Interviewer: The starting design is a 64-residue minibinder with this sequence: SKEEKIRIMKAILDDAYGQYLKERDKEIKKAKESGEEGVEESKKRVARLEKRMKEAKEEYDALS

Its target is a demethylmenaquinone methyltransferase/2-methoxy-6-polyprenyl-1,4-benzoquinol methylase from Actinomycetota: MSEHDDGVPDLVAKAVDRARELEFGYSCEHPVGPLLATLAAAVPRRGRILELGTGAGVGVAWIVSGLSGRADVTVRTVELDAALAAEVAVDLPEWVEVITGDGEALLPGLGRFDLIFADAPAGKWSGLELTLDAVRPGGMLIVDDMDLDQYANPDHRASTAAVRTTLTTDPRLVTTELPVGSGIILATRRG

The predicted pose of the binder on its target:
Amino acid sequence: MSEHDDGVPDLVAKAVDRARELEFGYSCEHPVGPLLATLAAAVPRRGRILELGTGAGVGVAWIVSGLSGRADVTVRTVELDAALAAEVAVDLPEWVEVITGDGEALLPGLGRFDLIFADAPAGKWSGLELTLDAVRPGGMLIVDDMDLDQYANPDHRASTAAVRTTLTTDPRLVTTELPVGSGIILATRRG
Amino acid sequence: SKEEKIRIMKAILDDAYGQYLKERDKEIKKAKESGEEGVEESKKRVARLEKRMKEAKEEYDALS
């Protein structure tokens, strides 16, 4: 019995199958995937969306699923591993830009975005300010892996706590923490 | 700094390794409760997680 595609978009189901086949863990556990799709649907005309950390493509698949019928939105997803990026790109619509590289190094040249999903160490635990600079006024940032209870290493816990403090106290942001998935922080940059 | 980035990436790797060990132990226990075929499925899943941990280590080593 196939256990994929139960109540999820076809593109997402395909990405979940790829994650299984590649032995790659994926983010976007319910309800984070639908949250990403909902936020993607809300981007303005000619909006720009960035994902840091393509992985097996589950996050970008949810983002694309939220854009059904939109030809005006730019989607960029960044993956450090060139082979993984190439594998994922085969199954994504051609208009989705899959970019191989270090997100922290790339961020200054990527432009600004109406929605950023930070799903990699680069741009989250390292280079967070570059990510914040890349969010347009009125744009949104969603950051996963922020639940401290999943970490034992004191440096990892301290770094995660520092990220949470920055995101919840930065005067540019209106922030909420959601106790779902791996711990989500959702922030809007004031306009 | 590069030194701080390396320290943080090492910390992330340490936790990935710990999570692998926890999942390995959980899968082995669940497989014993599910019989012989469940044991083989658990072994395959643990092997896959071990491969991912090793790949994360290679990425960390590249920064060092």

How does the binder sit?

Designer: All structures and effects on binding here are computed, not measured. The binder's first helix makes most of the contact. Its A11 and I12 rest against target H156, while its D15 hydrogen-bonds to target A152, N153 and H156. The second helix leans on the target loop around E23 and G25.

Interviewer: So if I introduce A11M and I12V, does predicted binding go down?

Designer: Yes, it drops sharply. Binder A11 sits against target D155 and H156, and binder I12 against target P121, W125 and H156. The variant has no reliable placement. Methionine may crowd a tight spot, or valine may leave a gap, but the effects can't be separated.

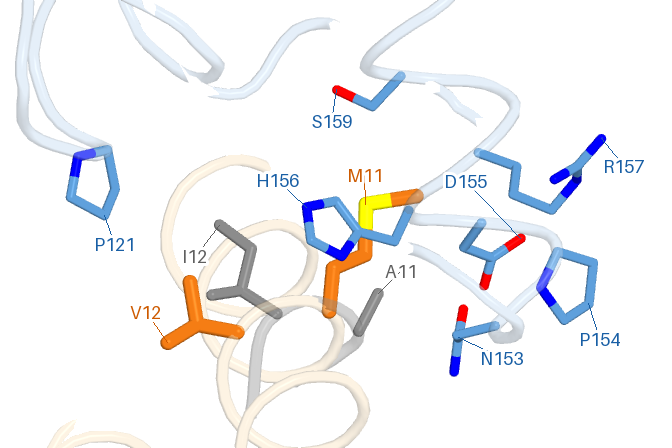
A11M and I12V on the earlier pose near target P121, D155 and H156, with old side chains gray, new ones orange and target residues blue. Each close-up shows one of several predicted models, with close polar atoms joined by dashes; a bond that most other predictions lack is treated as absent in the text.

Interviewer: What's the predicted binding verdict on D15P, K51M and E59K?

Designer: Unfavorable: much weaker in the prediction, with no credible docking. Proline cannot reproduce the hydrogen bonds of binder D15 and tends to disrupt helices. That makes it a likelier cause than the replacements at binder K51, which grazes target E23, or E59, near target D81.

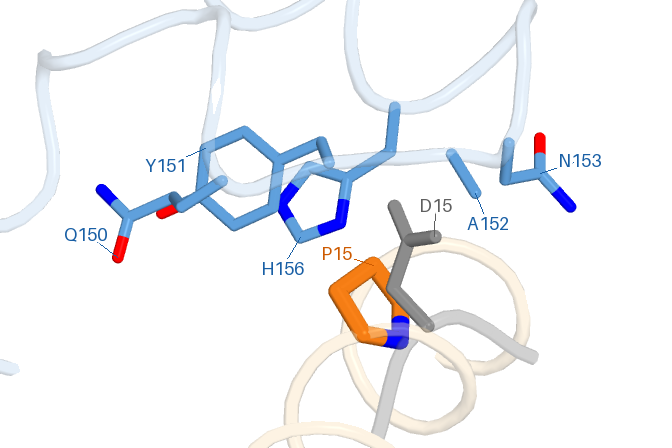
D15P beside target A152, N153 and H156.

Interviewer: Is the K44E and E55Q variant predicted to bind less well than the running best?

Designer: No; far better binding is expected, and it becomes the running best. Neither position had a steady contact. Now the pose shifts: binder Q55 lies against target F24, A120 and P121 and hydrogen-bonds to the backbone of target D119, while binder E44 brushes target Y26 and E29. A neutral amide plausibly suits this acidic neighborhood better than glutamate, though the replacements share the credit.

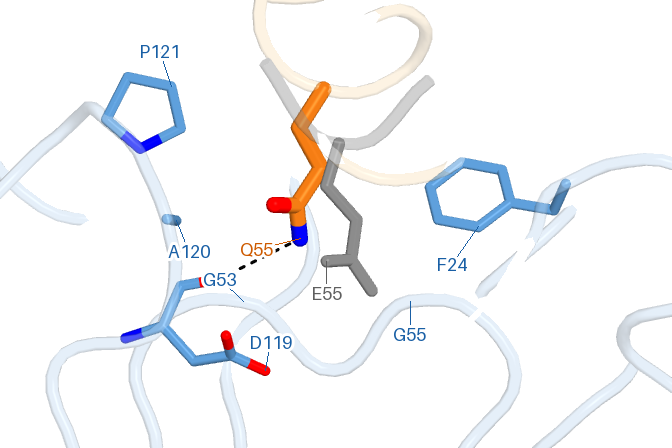
E55Q near target F24, D119, A120 and P121, with the old binder laid onto the new pose.

Interviewer: Would the I8N and D15V variant be a stronger or a weaker candidate?

Designer: Much weaker, the prediction suggests, and its position is uncertain. Binder I8, which touches target S159, turns polar. Binder D15 loses the carboxylate that bonds to target H156 and the backbone of A152 and N153. Either change could be responsible.

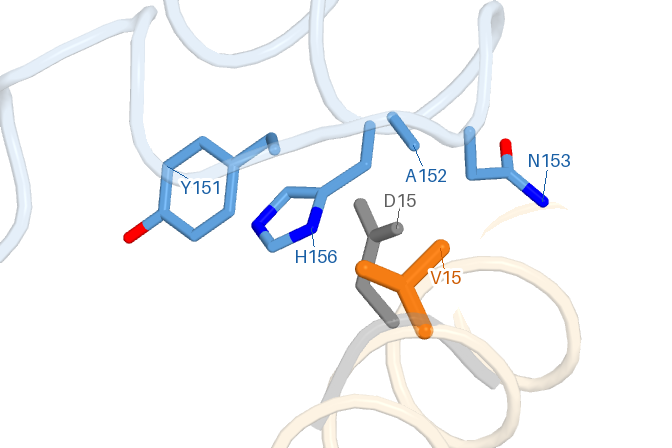
D15V on the earlier pose, beside target A152, N153 and H156.

Interviewer: Rate E40F, K51I and A56L: helps, hurts, or neutral?

Designer: Hurts predicted binding badly. Binder E40 had a salt bridge to target R20. Binder K51 ran along target G25 to S27 and paired with target D119, and binder A56 grazed target P121. The pose moves, and none of the new side chains keeps a steady contact. Losing those charge pairs probably contributes.

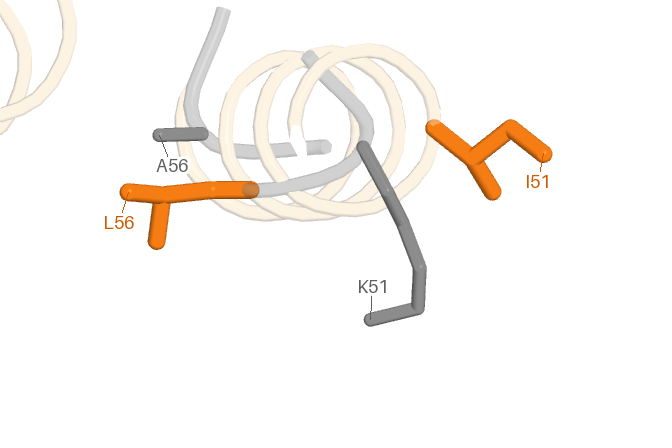
K51I and A56L, with the old binder laid onto the new pose and no target residue close enough to draw.

Interviewer: If I introduce I12P, Q19H and E50K, is binding expected to fall?

Designer: Yes, steeply, and no dependable pose emerges. Binder I12 covered target W125 and H156, binder Q19 bonded to the backbone of target Q150, and binder E50 lay along target E23 to G25. I suspect the proline, which shrinks a hydrophobic contact and may kink the helix.

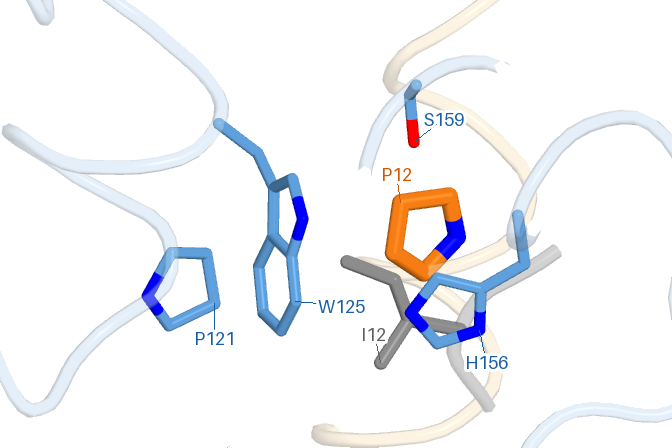
I12P near target P121, W125 and H156.

Interviewer: What's the computed verdict on E59A?

Designer: Favorable: stronger binding is predicted, so this replacement is carried forward. Binder E59 touched target L80 and P121 but sat close to the negative charge of target D102. Alanine only skims L80. Relief from repulsion seems to outweigh the lost contacts, including the salt bridge between binder E40 and target R20.

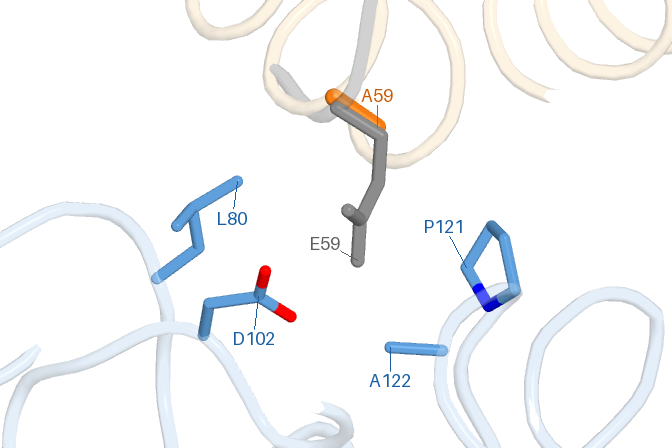
E59A near target L80, D102 and P121.

Interviewer: Is weaker binding expected from I8L, E50K and A56R?

Designer: Yes, far weaker binding is predicted. Binder position 8 moves from target D155 to W125 and S126, and binder R56 gains a salt bridge with target D145. But the pose shifts, and binder A47 and K50 lose hold of the target's E23 to Y26 loop. The new charge pair may come at the expense of that grip.

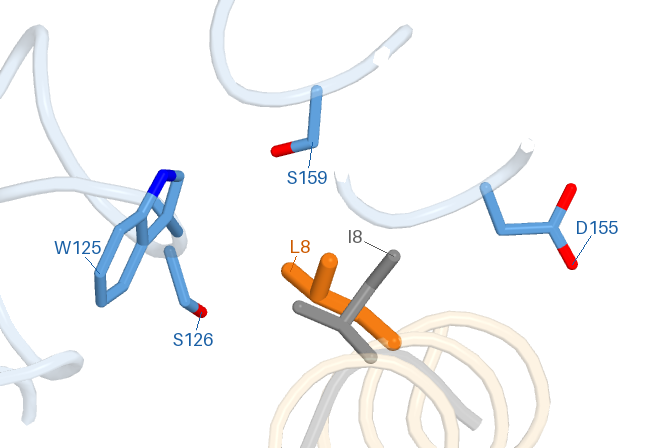
I8L among target W125, S126, D155 and S159.

Interviewer: Is the E50K and K54F variant predicted to be stronger or weaker?

Designer: Neither; it seems equivalent, and the running best stays. Binder K50 touches target E23 to G25 more lightly than glutamate did. Binder F54 gives up lysine's hydrogen bond to the backbone of target E23, but keeps F24 and reaches target D81 and L84. Gains and losses may cancel.

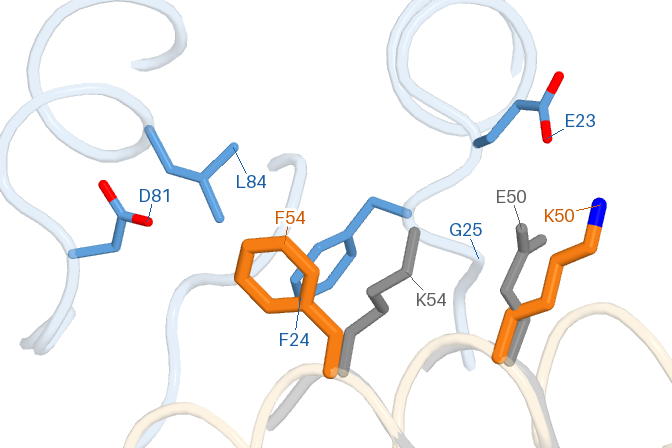
K54F and E50K near target E23, F24, G25, D81 and L84.

Interviewer: Rate A11L and R48N for predicted binding.

Designer: They hurt greatly, leaving no trustworthy pose. Binder R48 forms salt bridges with target E29, D144 and D145, which short, neutral asparagine cannot replace. Leucine also adds bulk where binder A11 meets target D155 and H156, so either could be the cause.

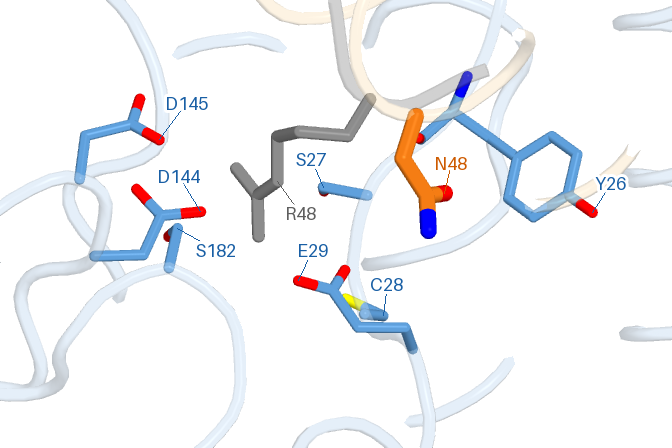
R48N on the earlier pose, near target E29, D144, D145 and S182.

Interviewer: So if I introduce A47G alone, does modelled binding go down?

Designer: Yes, it drops. Binder position 47 keeps its backbone hydrogen bond with target Y26 but loses the methyl group that rested against that residue. The missing contact, perhaps with glycine's tendency to loosen helices, would explain it.

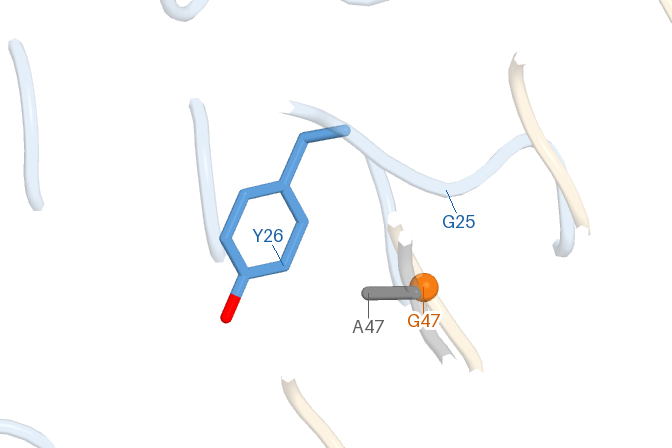
A47G beside target G25 and Y26.

Interviewer: What's the predicted verdict on Q55R?

Designer: Unfavorable: weaker binding is predicted. Binder R55 gains a salt bridge with target D119 and a hydrogen bond to the backbone of target G53. However, it leaves target A120 and P121, and binder K51 loses its bond to the D119 backbone. Glutamine's fit apparently matters more than an added charge.

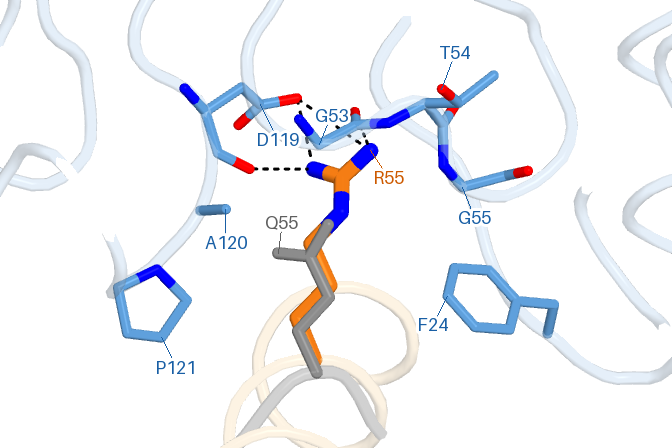
Q55R near target F24, G53, D119, A120 and P121.

Interviewer: Is the E58W variant expected to bind less well than the running best?

Designer: Yes, much weaker binding is predicted. Binder E58 touches target F24, close to the acidic target residues E79 and D81. Tryptophan removes that like-charge pairing and lies against target L80 and D81, but leaves F24. Its bulk may fit poorly, though the contacts don't explain so large a loss.

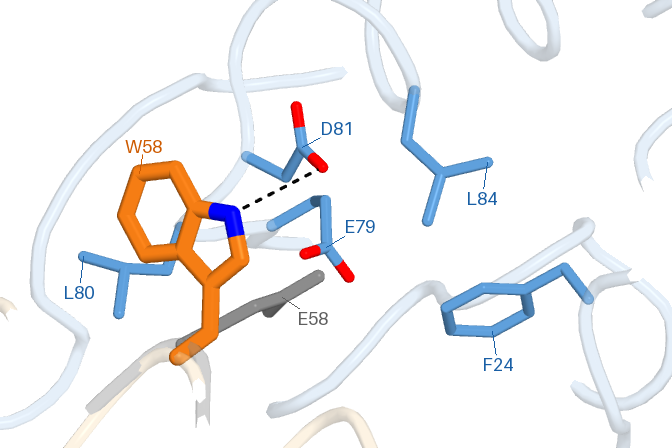
E58W near target F24, E79, L80 and D81.

Interviewer: Would I8L, E27Y and R52L make a stronger or a weaker candidate?

Designer: Stronger, by the prediction, and all are carried forward. Binder L52 trades arginine's polar bonds with target D145 and Q150 for contact with target W125, while keeping Y151. Binder L8 also moves from target D155 to W125, and binder Y27 makes no steady contact. Covering that tryptophan with leucines is a plausible reason, although no replacement is isolated and I8L also appeared in a much poorer variant.

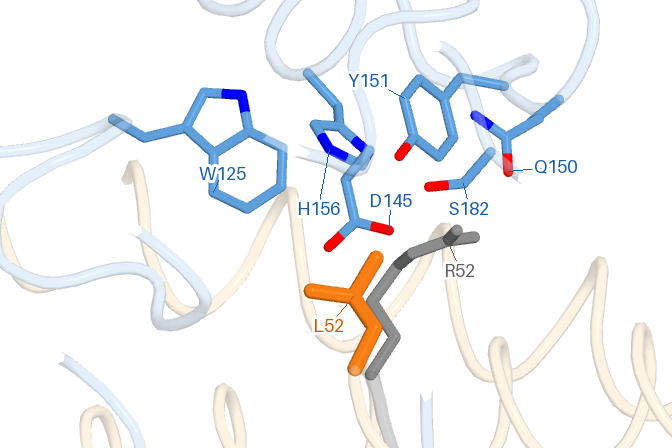
R52L near target W125, D145, Q150 and Y151.

Interviewer: Rate Q19T, A47L and E50Q: helps, hurts, or neutral?

Designer: Neutral in the prediction, so they aren't kept. Binder T19 has less contact with target Q150 than glutamine had. Binder L47 preserves alanine's contacts with target Y26, and binder Q50 adds hydrogen bonds to the backbone of target E23 and G25, with no net benefit.

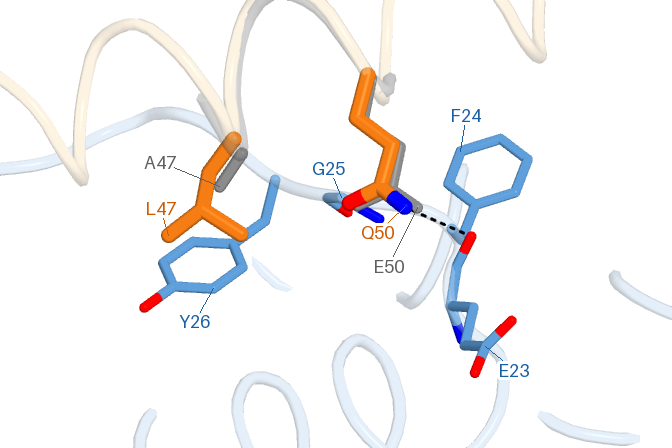
E50Q and A47L along target E23, F24, G25 and Y26.

Interviewer: If I introduce D15W and E50S, does expected binding go down?

Designer: Yes, a long way, and the binder has no convincing placement. Tryptophan puts a large ring where binder D15 bonds to target A152, N153 and H156. Serine shortens the side chain at binder position 50, beside target E23 to G25. That position has changed before with little net effect, so losing D15 is the likelier cause.

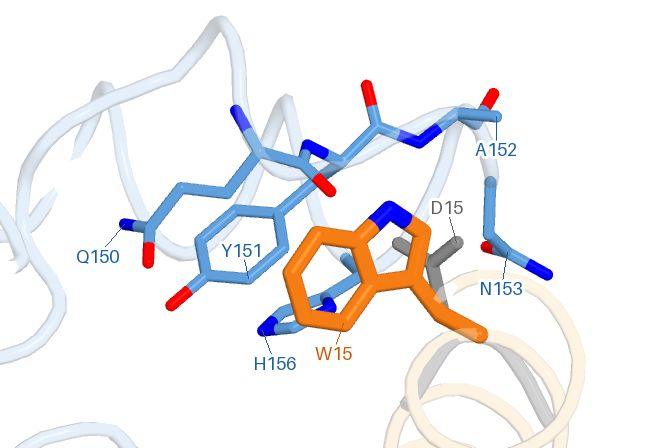
D15W on the earlier pose, near target Y151, A152, N153 and H156.

Interviewer: What's the computed verdict on E50A?

Designer: Indifferent: no real change, so the running best stands. Binder A50 only brushes target F24 and G25, where glutamate lay along E23 to G25, while binder K51 gains bonds to target S27 and D144. The glutamate appears dispensable.

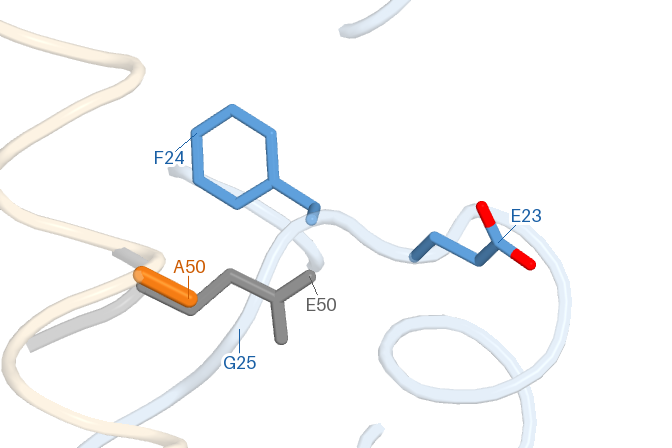
E50A beside target E23, F24 and G25.

Interviewer: Which design comes out best overall?

Designer: The one carrying I8L, E27Y, K44E, R52L, E55Q and E59A. It is predicted to bind far better than the start, with a confidently modelled interface. Its sequence is: SKEEKIRLMKAILDDAYGQYLKERDKYIKKAKESGEEGVEESKERVARLEKLMKQAKEAYDALS

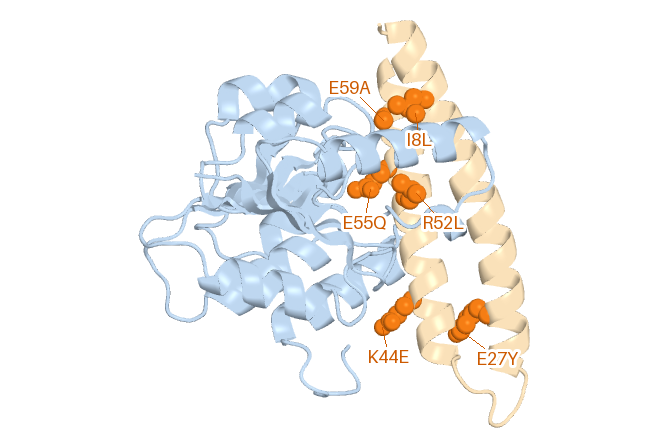
The whole final complex, with the target pale blue, the binder pale orange and side chains that differ from the start as orange spheres.

Interviewer: What does this target want from a binder?

Designer: The predictions favor hydrophobic side chains at binder positions 8, 12 and 52 around target W125, and aspartate at 15 for target A152, N153 and H156. On the second helix, they favor alanine over glycine at 47 against target Y26, arginine at 48 toward target E29, lysine at 51 toward target D119, and glutamine at 55 against target F24, A120 and P121. Position 59 does better with alanine than with an acid, while 50 is tolerant.

They disfavor arginine at 55 and tryptophan at 58. Proline in the first helix, bulk at 11 and the loss of D15, R48 or K51 also look risky, although those warnings come from combined replacements. Extra salt bridges seem to be a poor trade when they disturb the existing fit.